Scientist: The target is a bacterial serine/threonine protein kinase, or possibly one domain of it: MDTSCPGCGIRLAAIEGPVHRYIESSPACWALYGEVLVREYQDPAHMAVHRLTVDAYAVQHPGRPGRQAMQSVGGHLLSMYAVLELGSSHQDATGLIARAVKQVRFRWLEPPASMGPLTVTSVAQAAGAVEHCLAVQRWAESAWQAWAAHHCTIRQWATDLRQ

The starting minibinder is: MTIDEEIDEIIEDLFDLRDEIKGDPGRTLEKKAEKIAKLNSPKERIKELKELKKYLENKGFISVHAIILKALIEEVIEEYEE

All structures and binding outcomes here are computed predictions, not assay measurements.

Would F61Q with I62Y change the binder's predicted binding?

Colleague: Yes, it is predicted to bind much more weakly. In the binder's loop, Y62 keeps the isoleucine's backbone hydrogen bond to target R51, but trades contact with T94 for M47. Q61 grazes target R51 and T94, where the phenylalanine grazed Y41. Neither edit can be blamed alone, and the starting design remains the current lead.

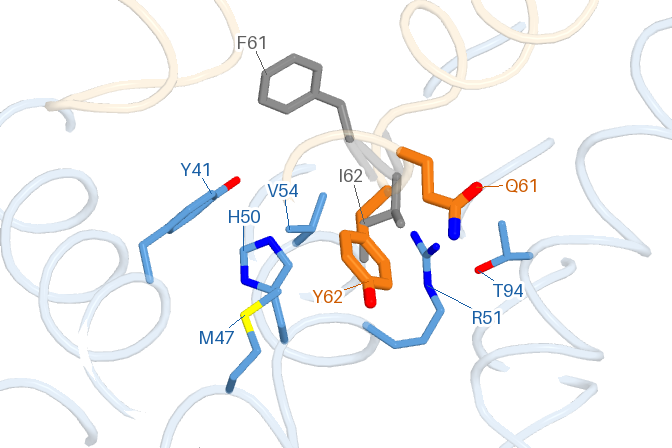
I62Y and F61Q near target H50, R51, V54 and T94, with old side chains gray, new ones orange and target residues blue. Throughout, dashed lines are the polar contacts of just the one model drawn; the text counts only contacts that most of the models share.

Scientist: Would the F61Q, V64T, H65S mutant be expected to bind weaker than the current lead, or stronger?

Colleague: Much weaker, by the prediction. V64, in the binder's fourth helix, sits against target Q71, S72, G75, H76 and I97. The pose shifts, and T64 hydrogen-bonds to target R51, D55 and S79. S65 bonds to target H76 instead of Y22, and Q61 has no lasting partner. The new bonds apparently don't repay the lost contacts.

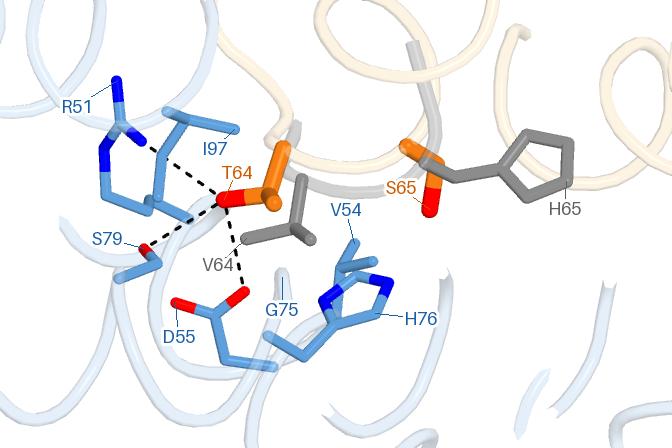
V64T and H65S near target R51, D55, H76 and S79, with the old binder laid onto the new pose.

Scientist: Tell me if K22Y, S63A and I67F together compromise predicted binding.

Colleague: Yes, severely. The binder's new tyrosine hydrogen-bonds to target W30, A63 stays marginal, and F67 extends from target I97 and A98 to T94 and V101. Binder E74 gains a salt bridge while E9 loses one. These contacts don't explain so large a drop.

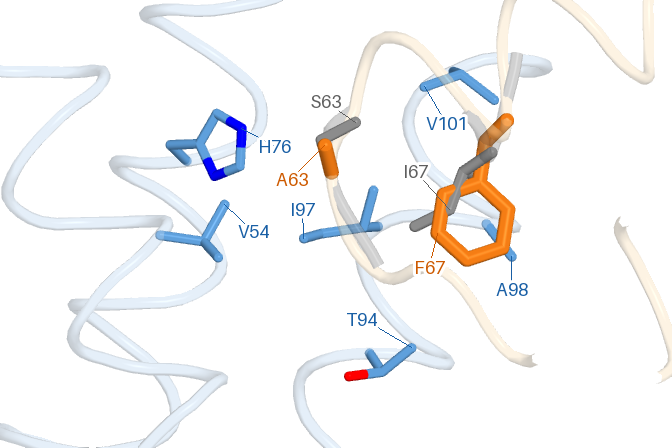
I67F and S63A near target V54, H76, I97 and A98.

Scientist: Briefly: S63R, V64A, A71V and binding?

Colleague: They sharply impair it in the model. Binder R63 reaches target V54, and V71 meets target V101 and K102, but A64 keeps only H76 of the valine's neighbors. Alanine may leave that site underfilled, though its effect isn't isolated.

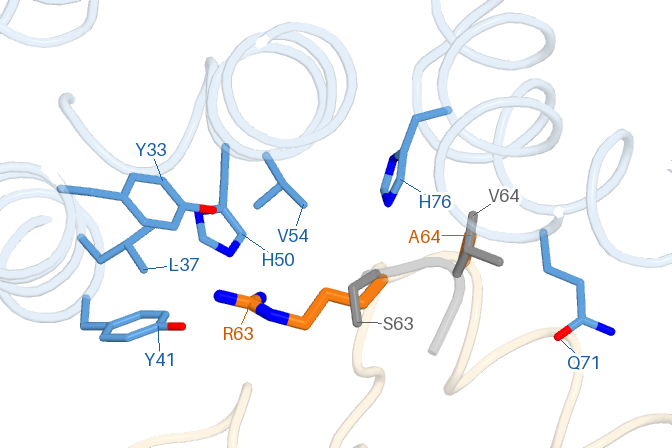
V64A and S63R near target V54, Q71 and H76.

Scientist: Can I order V64T alone without worrying about losing binding?

Colleague: No, predicted binding drops steeply. Threonine is shaped like valine, with a hydroxyl replacing a methyl. It adds a hydrogen bond to target H76 but loses G75, and binder E20 loses its bond to target H20. In this pose, burying a hydroxyl probably costs more than the new bond returns.

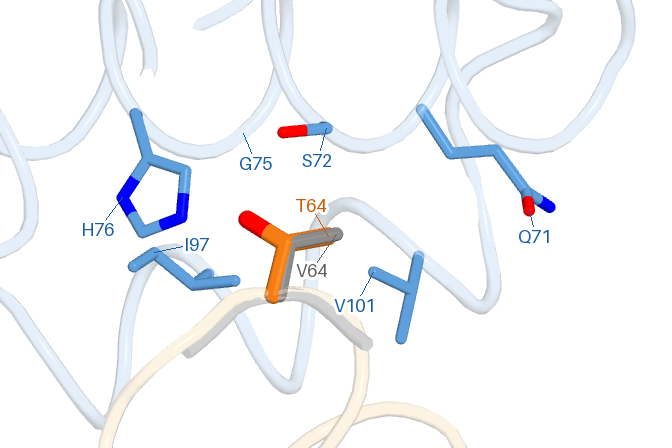
V64T among target Q71, S72, G75, H76 and I97.

Scientist: Is predicted binding lower or higher after E9G, E20R and I68V?

Colleague: Lower. In the binder's first helix, G9 cannot keep the salt bridge to target R67, and R20 leaves target H20 for W30. The shorter V68 holds target V101 but loses Q71. Any of these could contribute.

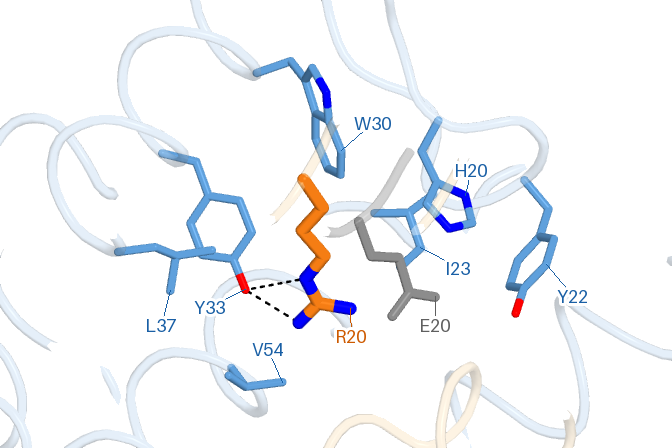
E20R near target H20 and W30.

Scientist: Would D16N make any difference to the modelled binding?

Colleague: Yes, it weakens it. Binder D16 forms a salt bridge with target R21, whereas neutral N16 has only a backbone hydrogen bond with target H20. The charge pair seems to matter in this pose.

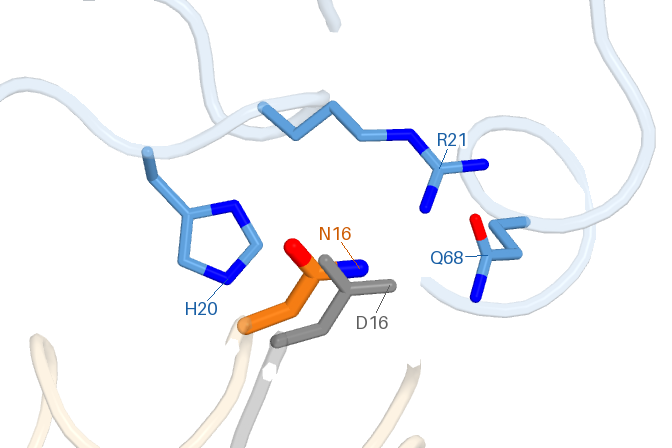
D16N near target H20 and R21.

Scientist: Would the D16E, A33G, V64T mutant bind weaker or stronger?

Colleague: Far weaker is the prediction. Binder E16 keeps the bridge to target R21 and bonds to Q68, although E9 loses target R67. Position 33 is off the interface, but glycine may loosen the binder's second helix. T64 loses target Q71 and G75, and since that edit hurts alone, it is the likeliest cause.

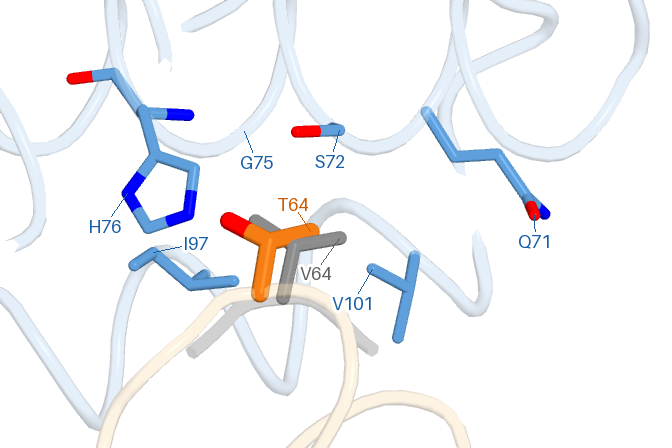
V64T near target Q71, S72, G75 and H76.

Scientist: Tell me if E9Q with I62T compromises binding.

Colleague: Yes, the prediction is weaker. Uncharged Q9 gives up the salt bridge to target R67. T62 adds hydrogen bonds to target R51 and T94 but has less nonpolar surface than isoleucine, and binder D13 loses its bond to target Q68. None of the edits so far carries forward.

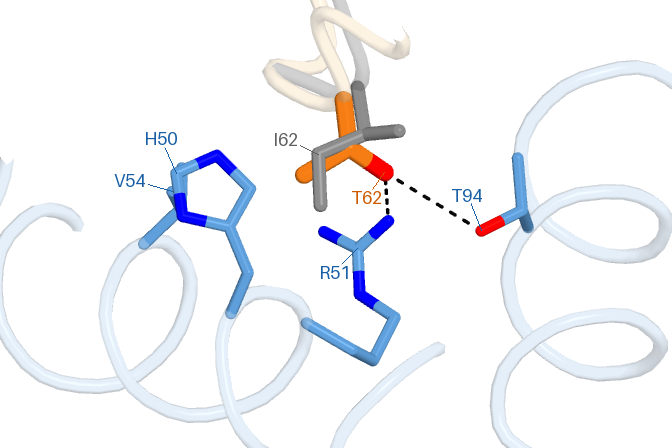
I62T near target H50, R51, V54 and T94.

Scientist: Briefly: I21V and predicted binding?

Colleague: It improves it. In the loop after the binder's first helix, isoleucine only brushes target Y41, while valine settles against it. The smaller side chain probably fits the aromatic ring better. This mutant becomes the current lead.

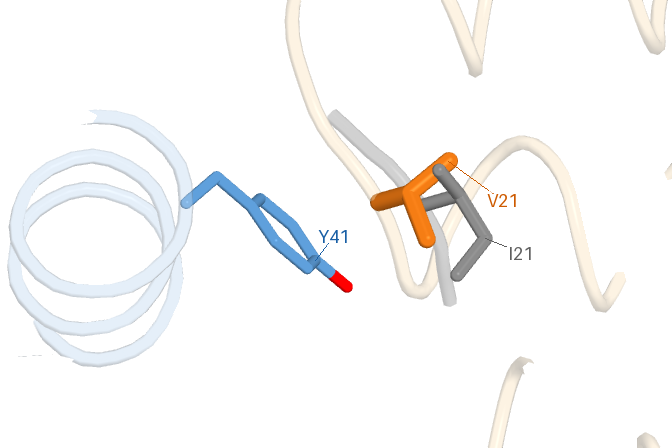
I21V beside target Y41.

Scientist: Can I order I62Y with L72N on that lead without worrying about losing binding?

Colleague: Yes, binding is expected to improve. Y62 keeps target H50, R51 and V54 while losing T94, and N72, like the leucine, has no steady partner. Binder P25, K59 and G60 now engage target Y41, perhaps outweighing the polar contacts that binder E9 and D13 lose. I62Y fares poorly alongside F61Q in the starting design, so context seems to matter. Both edits join the current lead.

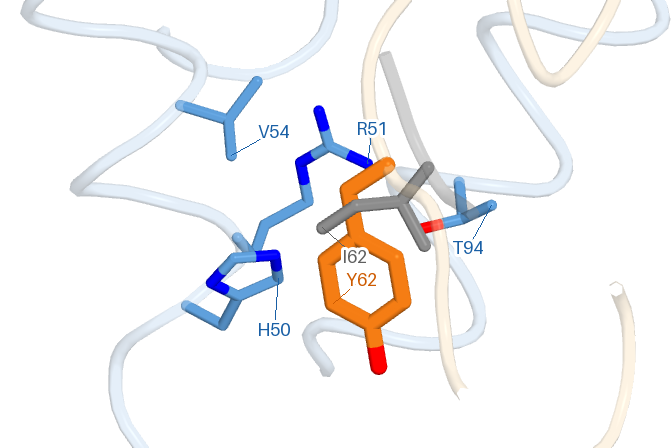
I62Y near target H50, R51, V54 and T94.

Scientist: Is binding lower or higher after I10L, V21I and I67V?

Colleague: Much lower, as computed. Restoring I21 loosens the contact with target Y41, and binder K59 and G60 lose that ring too. V67 keeps target I97 and A98 but falls short of T94, which isoleucine reaches in the current lead. Position 10 stays off the interface. Undoing the helpful valine at 21 is probably part of the loss.

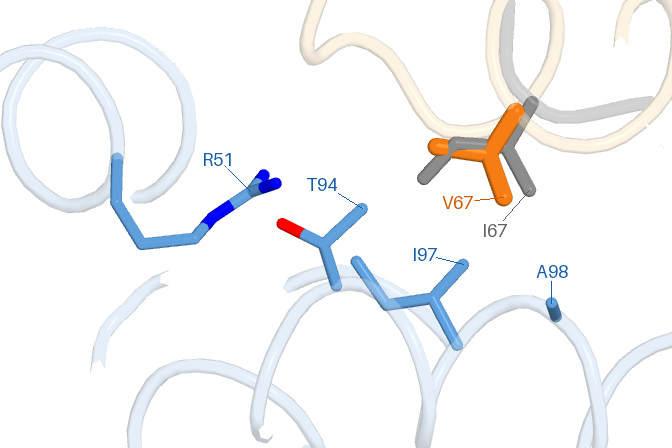
I67V near target T94, I97 and A98.

Scientist: Would E75L leave the binder binding any differently?

Colleague: Yes, more weakly, the model says. Neither side chain at this position in the fourth helix has a stable target contact, so the contacts don't explain it.

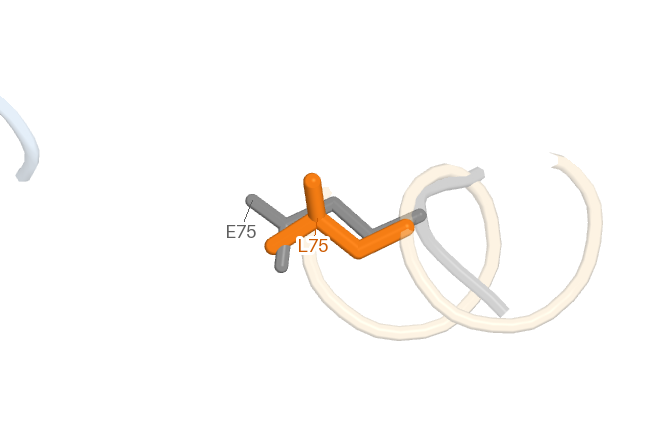
E75L, with no target residue close enough to be drawn.

Scientist: Would the E20V, K22Q, I68V mutant be predicted weaker or stronger?

Colleague: Weaker. V20 touches target H20 and I23 but cannot keep the glutamate's hydrogen bond. Q22 moves from target A31 and G34 to W30 and L37, while V68 retains target V101. Binder V21 swaps its close fit with target Y41 for a backbone bond, and K59 and G60 let go of it, which may account for the decline. The current lead stays.

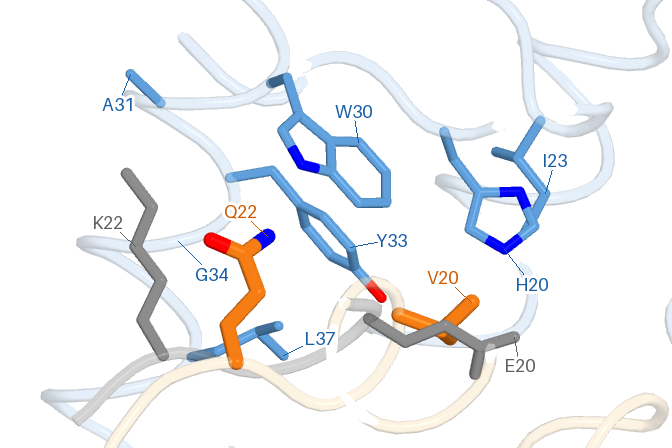
E20V and K22Q near target H20, I23, W30, G34 and L37.

Scientist: Tell me if D16N, S63N and V64T together compromise binding.

Colleague: They don't; they are predicted to strengthen it. The pose shifts. N63 hydrogen-bonds to target H50 and rests against V54, where serine made only glancing contact. T64 leaves target Q71, S72 and G75 and bonds to D55 and S79. N16 gives up target R21 for H20, but binder E12 takes over R21, and E9 regains target R67.

D16N and V64T each hurt alone in the starting design, so the new pose plausibly gives the hydroxyl better partners and makes the charge at 16 dispensable. T64 also reaches D55 and S79 in the poor mutant with F61Q and H65S, so those bonds are not sufficient. All three edits enter the current lead, with no single one earning the credit.

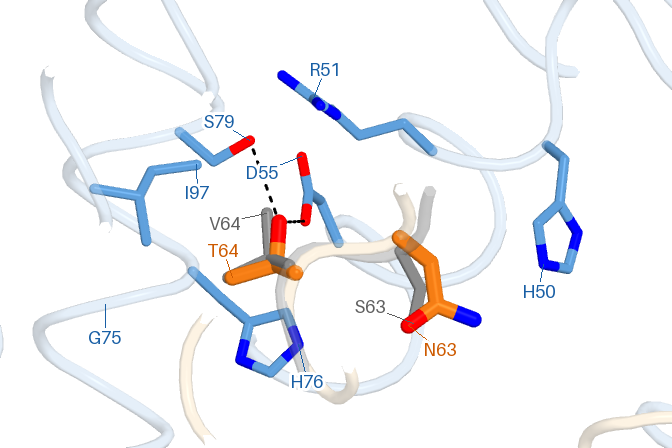
V64T and S63N near target H50, D55, H76 and S79, with the old binder laid onto the new pose.

Scientist: Briefly: N63L, I67Y, N72M and binding?

Colleague: They greatly impair predicted binding, and the model cannot place the binder reliably, so the new contacts are unknown. Leucine and methionine cannot reproduce the asparagines' hydrogen bonds to target H50 and Q71, and tyrosine may crowd target T94, I97 and A98. The edits are dropped.

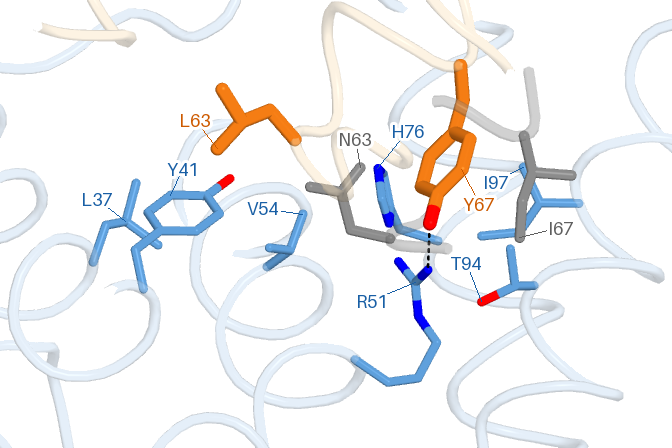
I67Y and N63L near target V54, T94 and I97.

Scientist: Which design is best overall?

Colleague: The one carrying D16N, I21V, I62Y, S63N, V64T and L72N. It has a confidently modelled interface and is predicted to bind far better than the start.

Its sequence is: MTIDEEIDEIIEDLFNLRDEVKGDPGRTLEKKAEKIAKLNSPKERIKELKELKKYLENKGFYNTHAIILKANIEEVIEEYEE

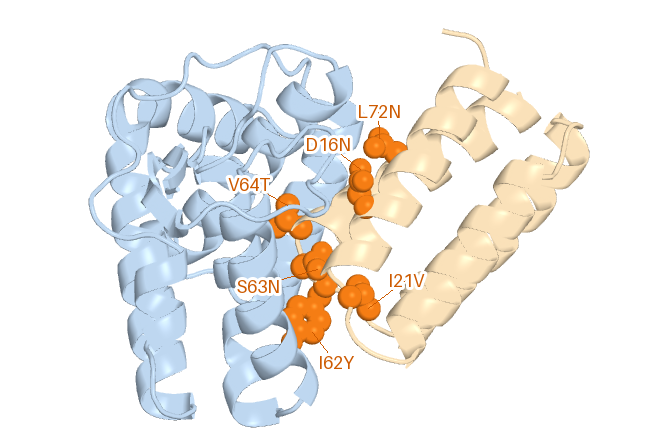
The final complex, with the target pale blue, the binder pale orange and side chains that differ from the start as orange spheres.

Scientist: What does this target want from a binder?

Colleague: The predictions favor a compact nonpolar side chain at binder position 21, with valine against target Y41, and isoleucines at 67 and 68 covering target T94, I97, A98 and V101. Binder residue 62 offers a backbone hydrogen bond to target R51. Beside it, the final pose suits small polar side chains: N63 for target H50, and T64 for target D55 and S79. In the starting pose, valine is preferred at 64. Around the edge, binder E9, E12 and E74 pair with target R67, R21 and K102.

The predictions argue against removing a charge pair with nothing to replace it, or loosening the hold on target Y41. Mutants that enlarge or shrink binder I67, shorten I68 or carry F61Q all fare worse, though always with other edits present. Extra hydrogen bonds alone are a poor guide, and the edits at 16, 62 and 64 appear favorable only in the right company.